User: An arginine on a helix of my target, a MucR family transcriptional regulator from Alphaproteobacteria, meets every helix of a minibinder.

The target is: MIDTNEQTVLLEMTADIVSAFVSNNSIPASELPALISAIHGALNGVGSPAPTEPQDTIIRPNAAGIRKSITGDFLISFEDGKRYKSMKRSLALKGLTPAEYREKWGLPKDYPMVAPNYAAARSALAKSMGLGAGGRKSAQSTKTKASKTSPK

The starting binder is: SSAEEQREAQRELRRIARDSLREVRRLMRRLGYSRREIRRMLSVLSFLFSMALRAMIASDPDNDAANRFITAVVRFSRQIIRMLRRRLQ

This is the structural model for those sequences.
Amino acid sequence: MIDTNEQTVLLEMTADIVSAFVSNNSIPASELPALISAIHGALNGVGSPAPTEPQDTIIRPNAAGIRKSITGDFLISFEDGKRYKSMKRSLALKGLTPAEYREKWGLPKDYPMVAPNYAAARSALAKSMGLGAGGRKSAQSTKTKASKTSPK
Amino acid sequence: SSAEEQREAQRELRRIARDSLREVRRLMRRLGYSRREIRRMLSVLSFLFSMALRAMIASDPDNDAANRFITAVVRFSRQIIRMLRRRLQ
């Protein structure tokens, strides 16, 4: 018999995977029913998922530490101490969203996920390649009909 | 360089997948799960990590949808390991 709390955790985990899967257009939706069934079957074999309670012994940076983590060319991750031009992918590999990372380490809500000079260089490159009005576009692939050239 | 970051991210995901599958197998064996039960769980995890790697390769590092899916897969594997470890005490 599955506890109500454990059933809720299972549903949340399944919903997160399905929601993310649907949002990623590179993965066929036809695989979702099999995926959901396989997850459910595997979890029933293990029993109910328990609530998560990681044991944290982290030391949050002070204001000087936060400032030092941001340079023009890279960000220094508080998770692993490594330098990144773009942080989102490394956070995903650690199972963290940007909002969760900021909250975990006591960072400002506007703490950058992309190094400033890298963001500017990507915007300038996109502009020079004629990909439309330059901006950071990693989160959106907006089709603009104006970008089509019609030679021939 | 950004290309080196992307290759490193792919290597890291493969490492996470390998280590997660190995750990889940070890824990389930210690808990006395059948070979069929273990194979089923490893098949699900292997499939999810394969899909996450495809999403990573096919997307820009700042693609929110791909990053959200990768996060969900990593969290799922960690949740499974936590559940199994708790049952071992």

Reply: That is target R89, which hydrogen-bonds to the binder around the loop between helices 2 and 3. Every structure and every gain, loss or tie here is computed, not measured.

User: Does A65→E + T71→V in the binder impair binding?

Reply: No, predicted binding improves, making this the running best. On helix 3, E65 only grazes target S23, where alanine packs. V71 keeps target A92 and G95 but leaves L96. Valine may suit this nonpolar spot, though neither replacement is tested alone.

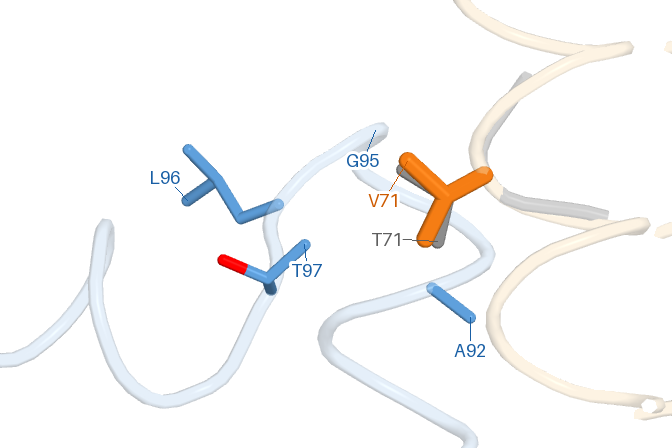
T71→V beside target A92, G95 and L96, with the old side chain gray, the new orange and the target blue. In every panel, a dashed line is a polar contact in that particular model; the text follows the consensus of the predictions, so the two can differ.

User: Is P61→D + M83→L a gain or a loss?

Reply: Seemingly neither, a predicted wash, so neither is kept. Loop residue D61 settles against target R89, which proline only brushes. On helix 3, L83 trades target V46 for P49 and A50.

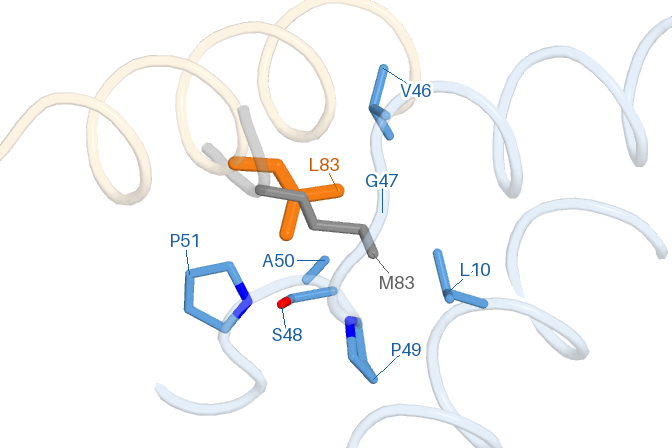
M83→L near target V46, P49 and A50.

User: Is M28→R + M51→Q + N63→D predicted to strengthen or weaken binding?

Reply: Predicted to strengthen it, so all three join the running best. On helix 1, R28 hydrogen-bonds to the backbone of target A42, where methionine has no lasting contact. On helix 2, Q51 keeps target F21 but loses I27, while loop position 63 stays unengaged. The new bond plausibly helps, but is not isolated.

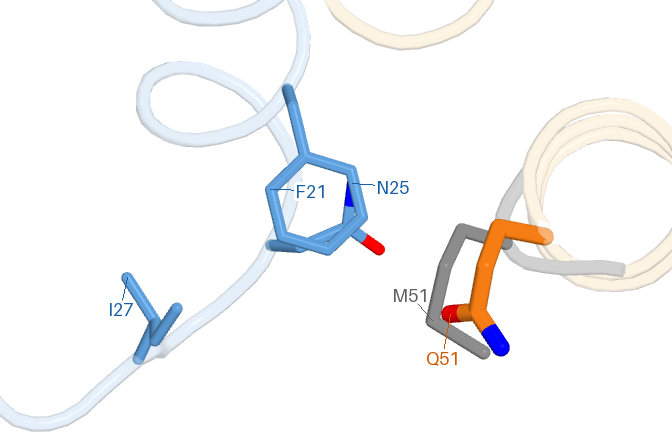
M51→Q near target F21 and I27.

User: Does L48→T + D62→A + N67→D impair binding?

Reply: Yes, predicted binding falls sharply. On helix 2, T48 loses leucine's contact with target I17, and the loop's A62 loses the hydrogen bond to target S86. On helix 3, D67 turns a hydrogen bond with target R89 into a salt bridge, apparently too little compensation.

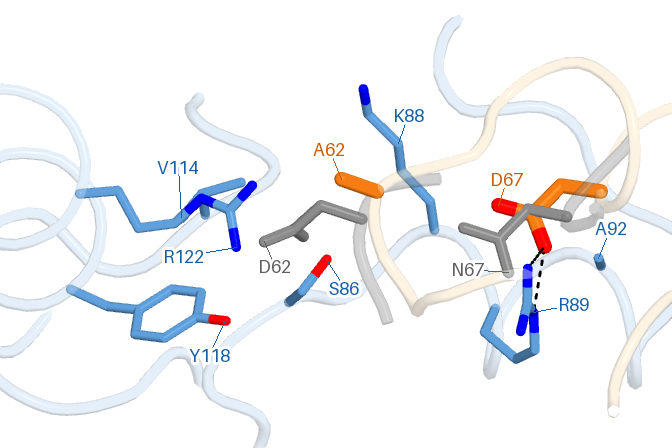
N67→D + D62→A near target S86, K88 and R89.

User: Is E5→W + D60→Y + F69→W a gain or a loss?

Reply: A large predicted loss. On helix 1, W5 gives up glutamate's backbone bonds to target K85 and S86 and rests on R89. The loop's Y60 loses its backbone bond to that arginine, and helix 3's W69 leaves target A20, F21 and N24. The binder shifts, perhaps to accommodate the bulk.

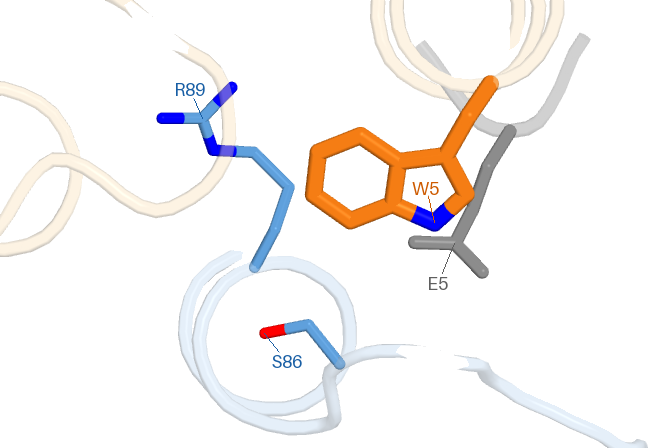
E5→W near target S86 and R89, with the old binder overlaid on the new pose.

User: Should Y33→K + M83→R strengthen or weaken binding?

Reply: It is predicted to weaken it greatly. In the running best, loop residue Y33 bonds to the backbone of target G45, and M83 lies against target M13, V46 and P49. Charge may suit that greasy patch poorly, but this design cannot be placed reliably.

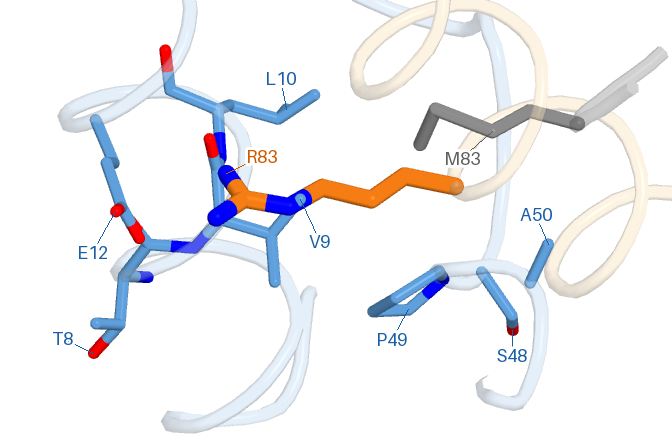
M83→R overlaid on the earlier pose, near target L10, E12 and P49.

User: Does R28→Q + M41→F + I80→A impair binding?

Reply: Yes, modelled binding is impaired. Q28 loses the bond to target A42. On helix 2, F41 keeps target A42 but swaps L43 for V46, and helix 3's small A80 also leaves target L43. Uncovering that leucine may contribute.

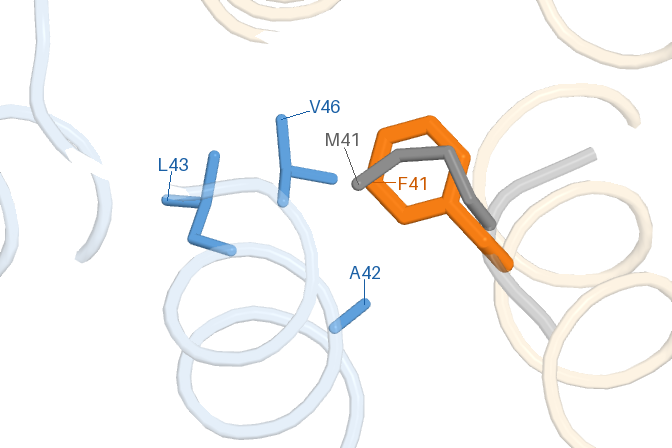
M41→F beside target A42, L43 and V46.

User: Is R28→I + P61→W + A66→Y a gain or a loss?

Reply: A large computed loss. Where the old residues only skim the surface, W61 packs against target K85, S86 and V114, and helix 3's Y66 engages target N24. However, I28 loses the bond to target A42, and binder E5 and D62 lose theirs to target S86. Added packing seemingly cannot replace those bonds.

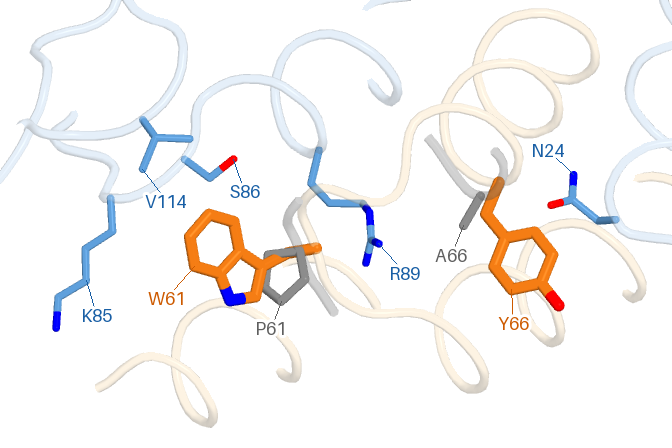
P61→W + A66→Y near target N24, K85, S86 and V114.

User: Is S2→P + M41→L predicted to strengthen or weaken binding?

Reply: Neither; predicted binding stays about the same, and the running best stands. At the start of helix 1, P2 sits closer than serine against target K85 and Y118. L41 exchanges target A42 and L43 for V46, so position 41 can apparently let go of L43.

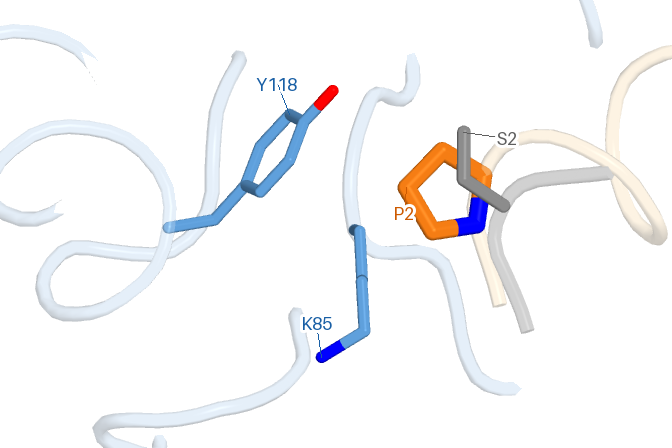
S2→P beside target K85 and Y118.

User: Does A9→L + I70→E + A72→R impair binding?

Reply: Yes, severely in the prediction, and the binder sits differently. On helix 3, E70 loses isoleucine's packing against target R89 and A92, and R72 loses alanine's light touch on target I17 and A20. Helix 1's L9 loses faint contact with target R89 and L93. Burying new charges may be the cost.

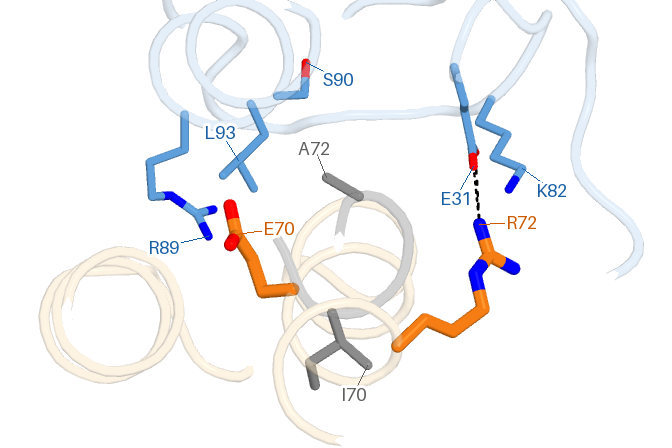
I70→E + A72→R near target E31, R89 and L93, with the old binder overlaid on the new pose.

User: Is A55→N + R75→Y + L84→M a gain or a loss?

Reply: A heavy predicted loss, with a shifted pose. On helix 3, Y75 forfeits arginine's salt bridge to target E100 and its bond to the G95 backbone, probably important anchors. Helix 2's N55 and helix 3's M84 lose only glancing contacts, with target N24 and V46 respectively.

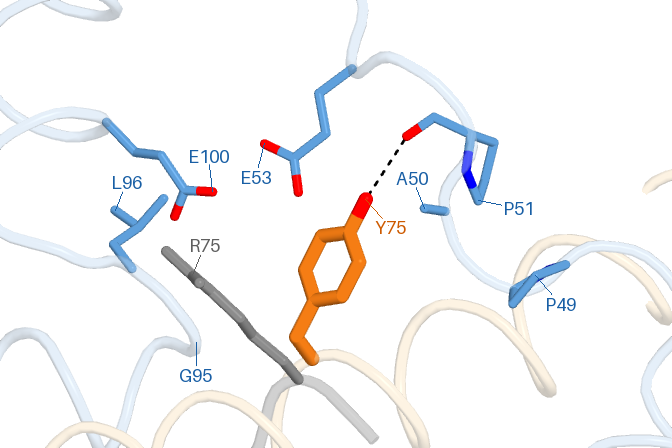
R75→Y near target G95, L96 and E100.

User: Should E5→D + N67→Y + F69→Y strengthen or weaken binding?

Reply: It is expected to weaken it greatly, and no trustworthy pose emerges. The shorter D5 might miss the backbone of target K85 and S86, Y67 might crowd target K88 and R89, and Y69 adds a hydroxyl where phenylalanine meets target A20 and F21.

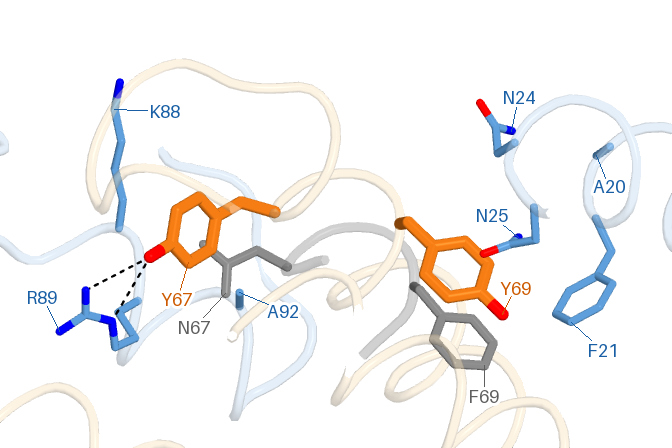
N67→Y + F69→Y near target A20, F21, K88 and R89.

User: Does Y33→R + E65→I + F76→Y impair binding?

Reply: Yes, predicted binding is far worse, and the new contacts are uncertain. In the running best, Y33 bonds to target G45, E65 skims target S23 and N24, and helix 3's F76 nestles among target M13, I17, I39 and L43. That nonpolar pocket may resist a hydroxyl.

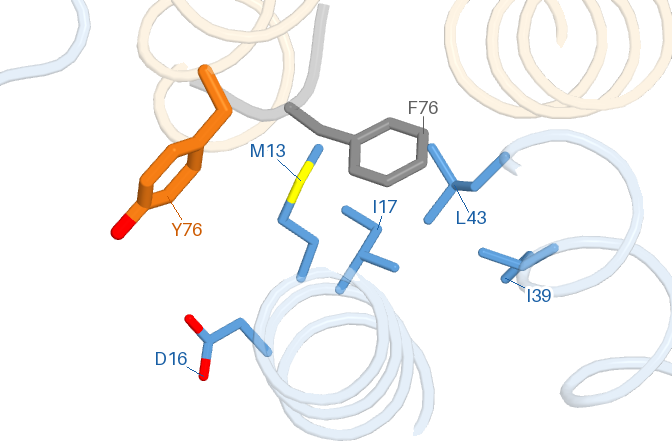
F76→Y overlaid on the earlier pose, among target M13, I17, I39 and L43.

User: Is E5→N + V74→T a gain or a loss?

Reply: A large modelled loss, without a dependable placement. N5 lacks glutamate's charge and reach toward target K85 and S86. On helix 3, T74 adds polarity where valine covers target L93 and G95. Either could matter.

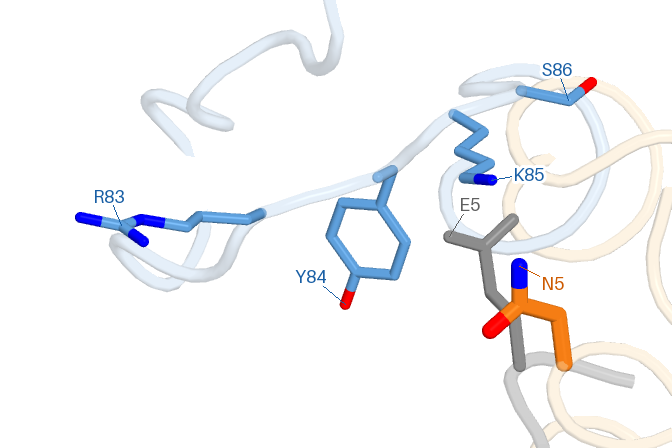
E5→N overlaid on the earlier pose, beside target Y84, K85 and S86.

User: Is R28→M + Q79→R predicted to strengthen or weaken binding?

Reply: Predicted to weaken it. Restoring M28 removes the bond to target A42, helix 3's R79 loses glutamine's contact with target M13, and the binder shifts. The two effects cannot be separated.

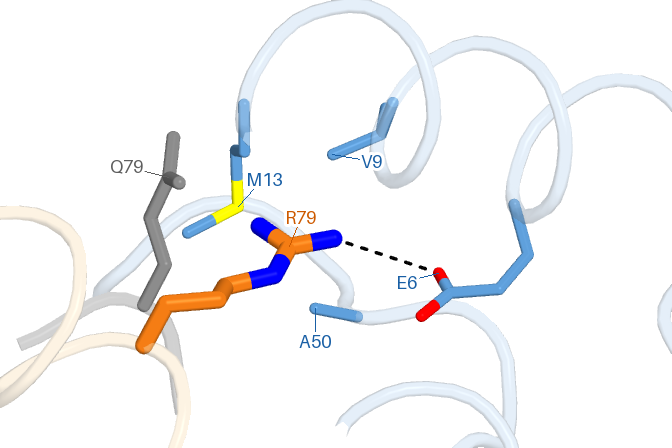
Q79→R near target V9, M13 and A50.

User: Which design is best overall?

Reply: The one carrying M28→R + M51→Q + N63→D + A65→E + T71→V, predicted to bind far better than the start, with a confidently modelled interface.

Its sequence is: SSAEEQREAQRELRRIARDSLREVRRLRRRLGYSRREIRRMLSVLSFLFSQALRAMIASDPDDDEANRFIVAVVRFSRQIIRMLRRRLQ

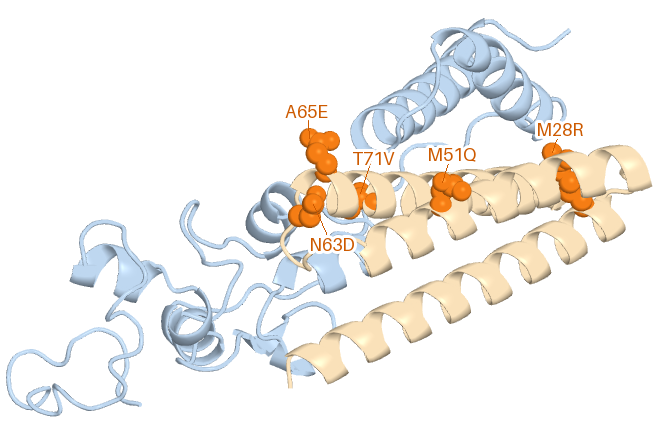
The whole complex, with the target pale blue, the binder pale orange and side chains that differ from the start as orange spheres.

User: What does this target want from a binder?

Reply: Because the replacements come in groups, individual preferences are inferences. The predictions favor nonpolar side chains along helix 3: F69 against target A20 and F21, F76 and I80 around target L43, and I70, V71 and V74 over the target's stretch from R89 to G95. Helix 2 adds L48 against target I17.

Around these, they favor polar anchors: E5 to the backbone of target K85 and S86, R28 and Y33 to that of target A42 and G45, D62 to target S86, N67 to target R89, and R75 to target E100.

Leucine appears tolerated at binder positions 41 and 83. The predictions disfavor designs that put charge at binder positions 70, 72 or 83, enlarge the rings at 69 or 76, or trade polar anchors for bulk.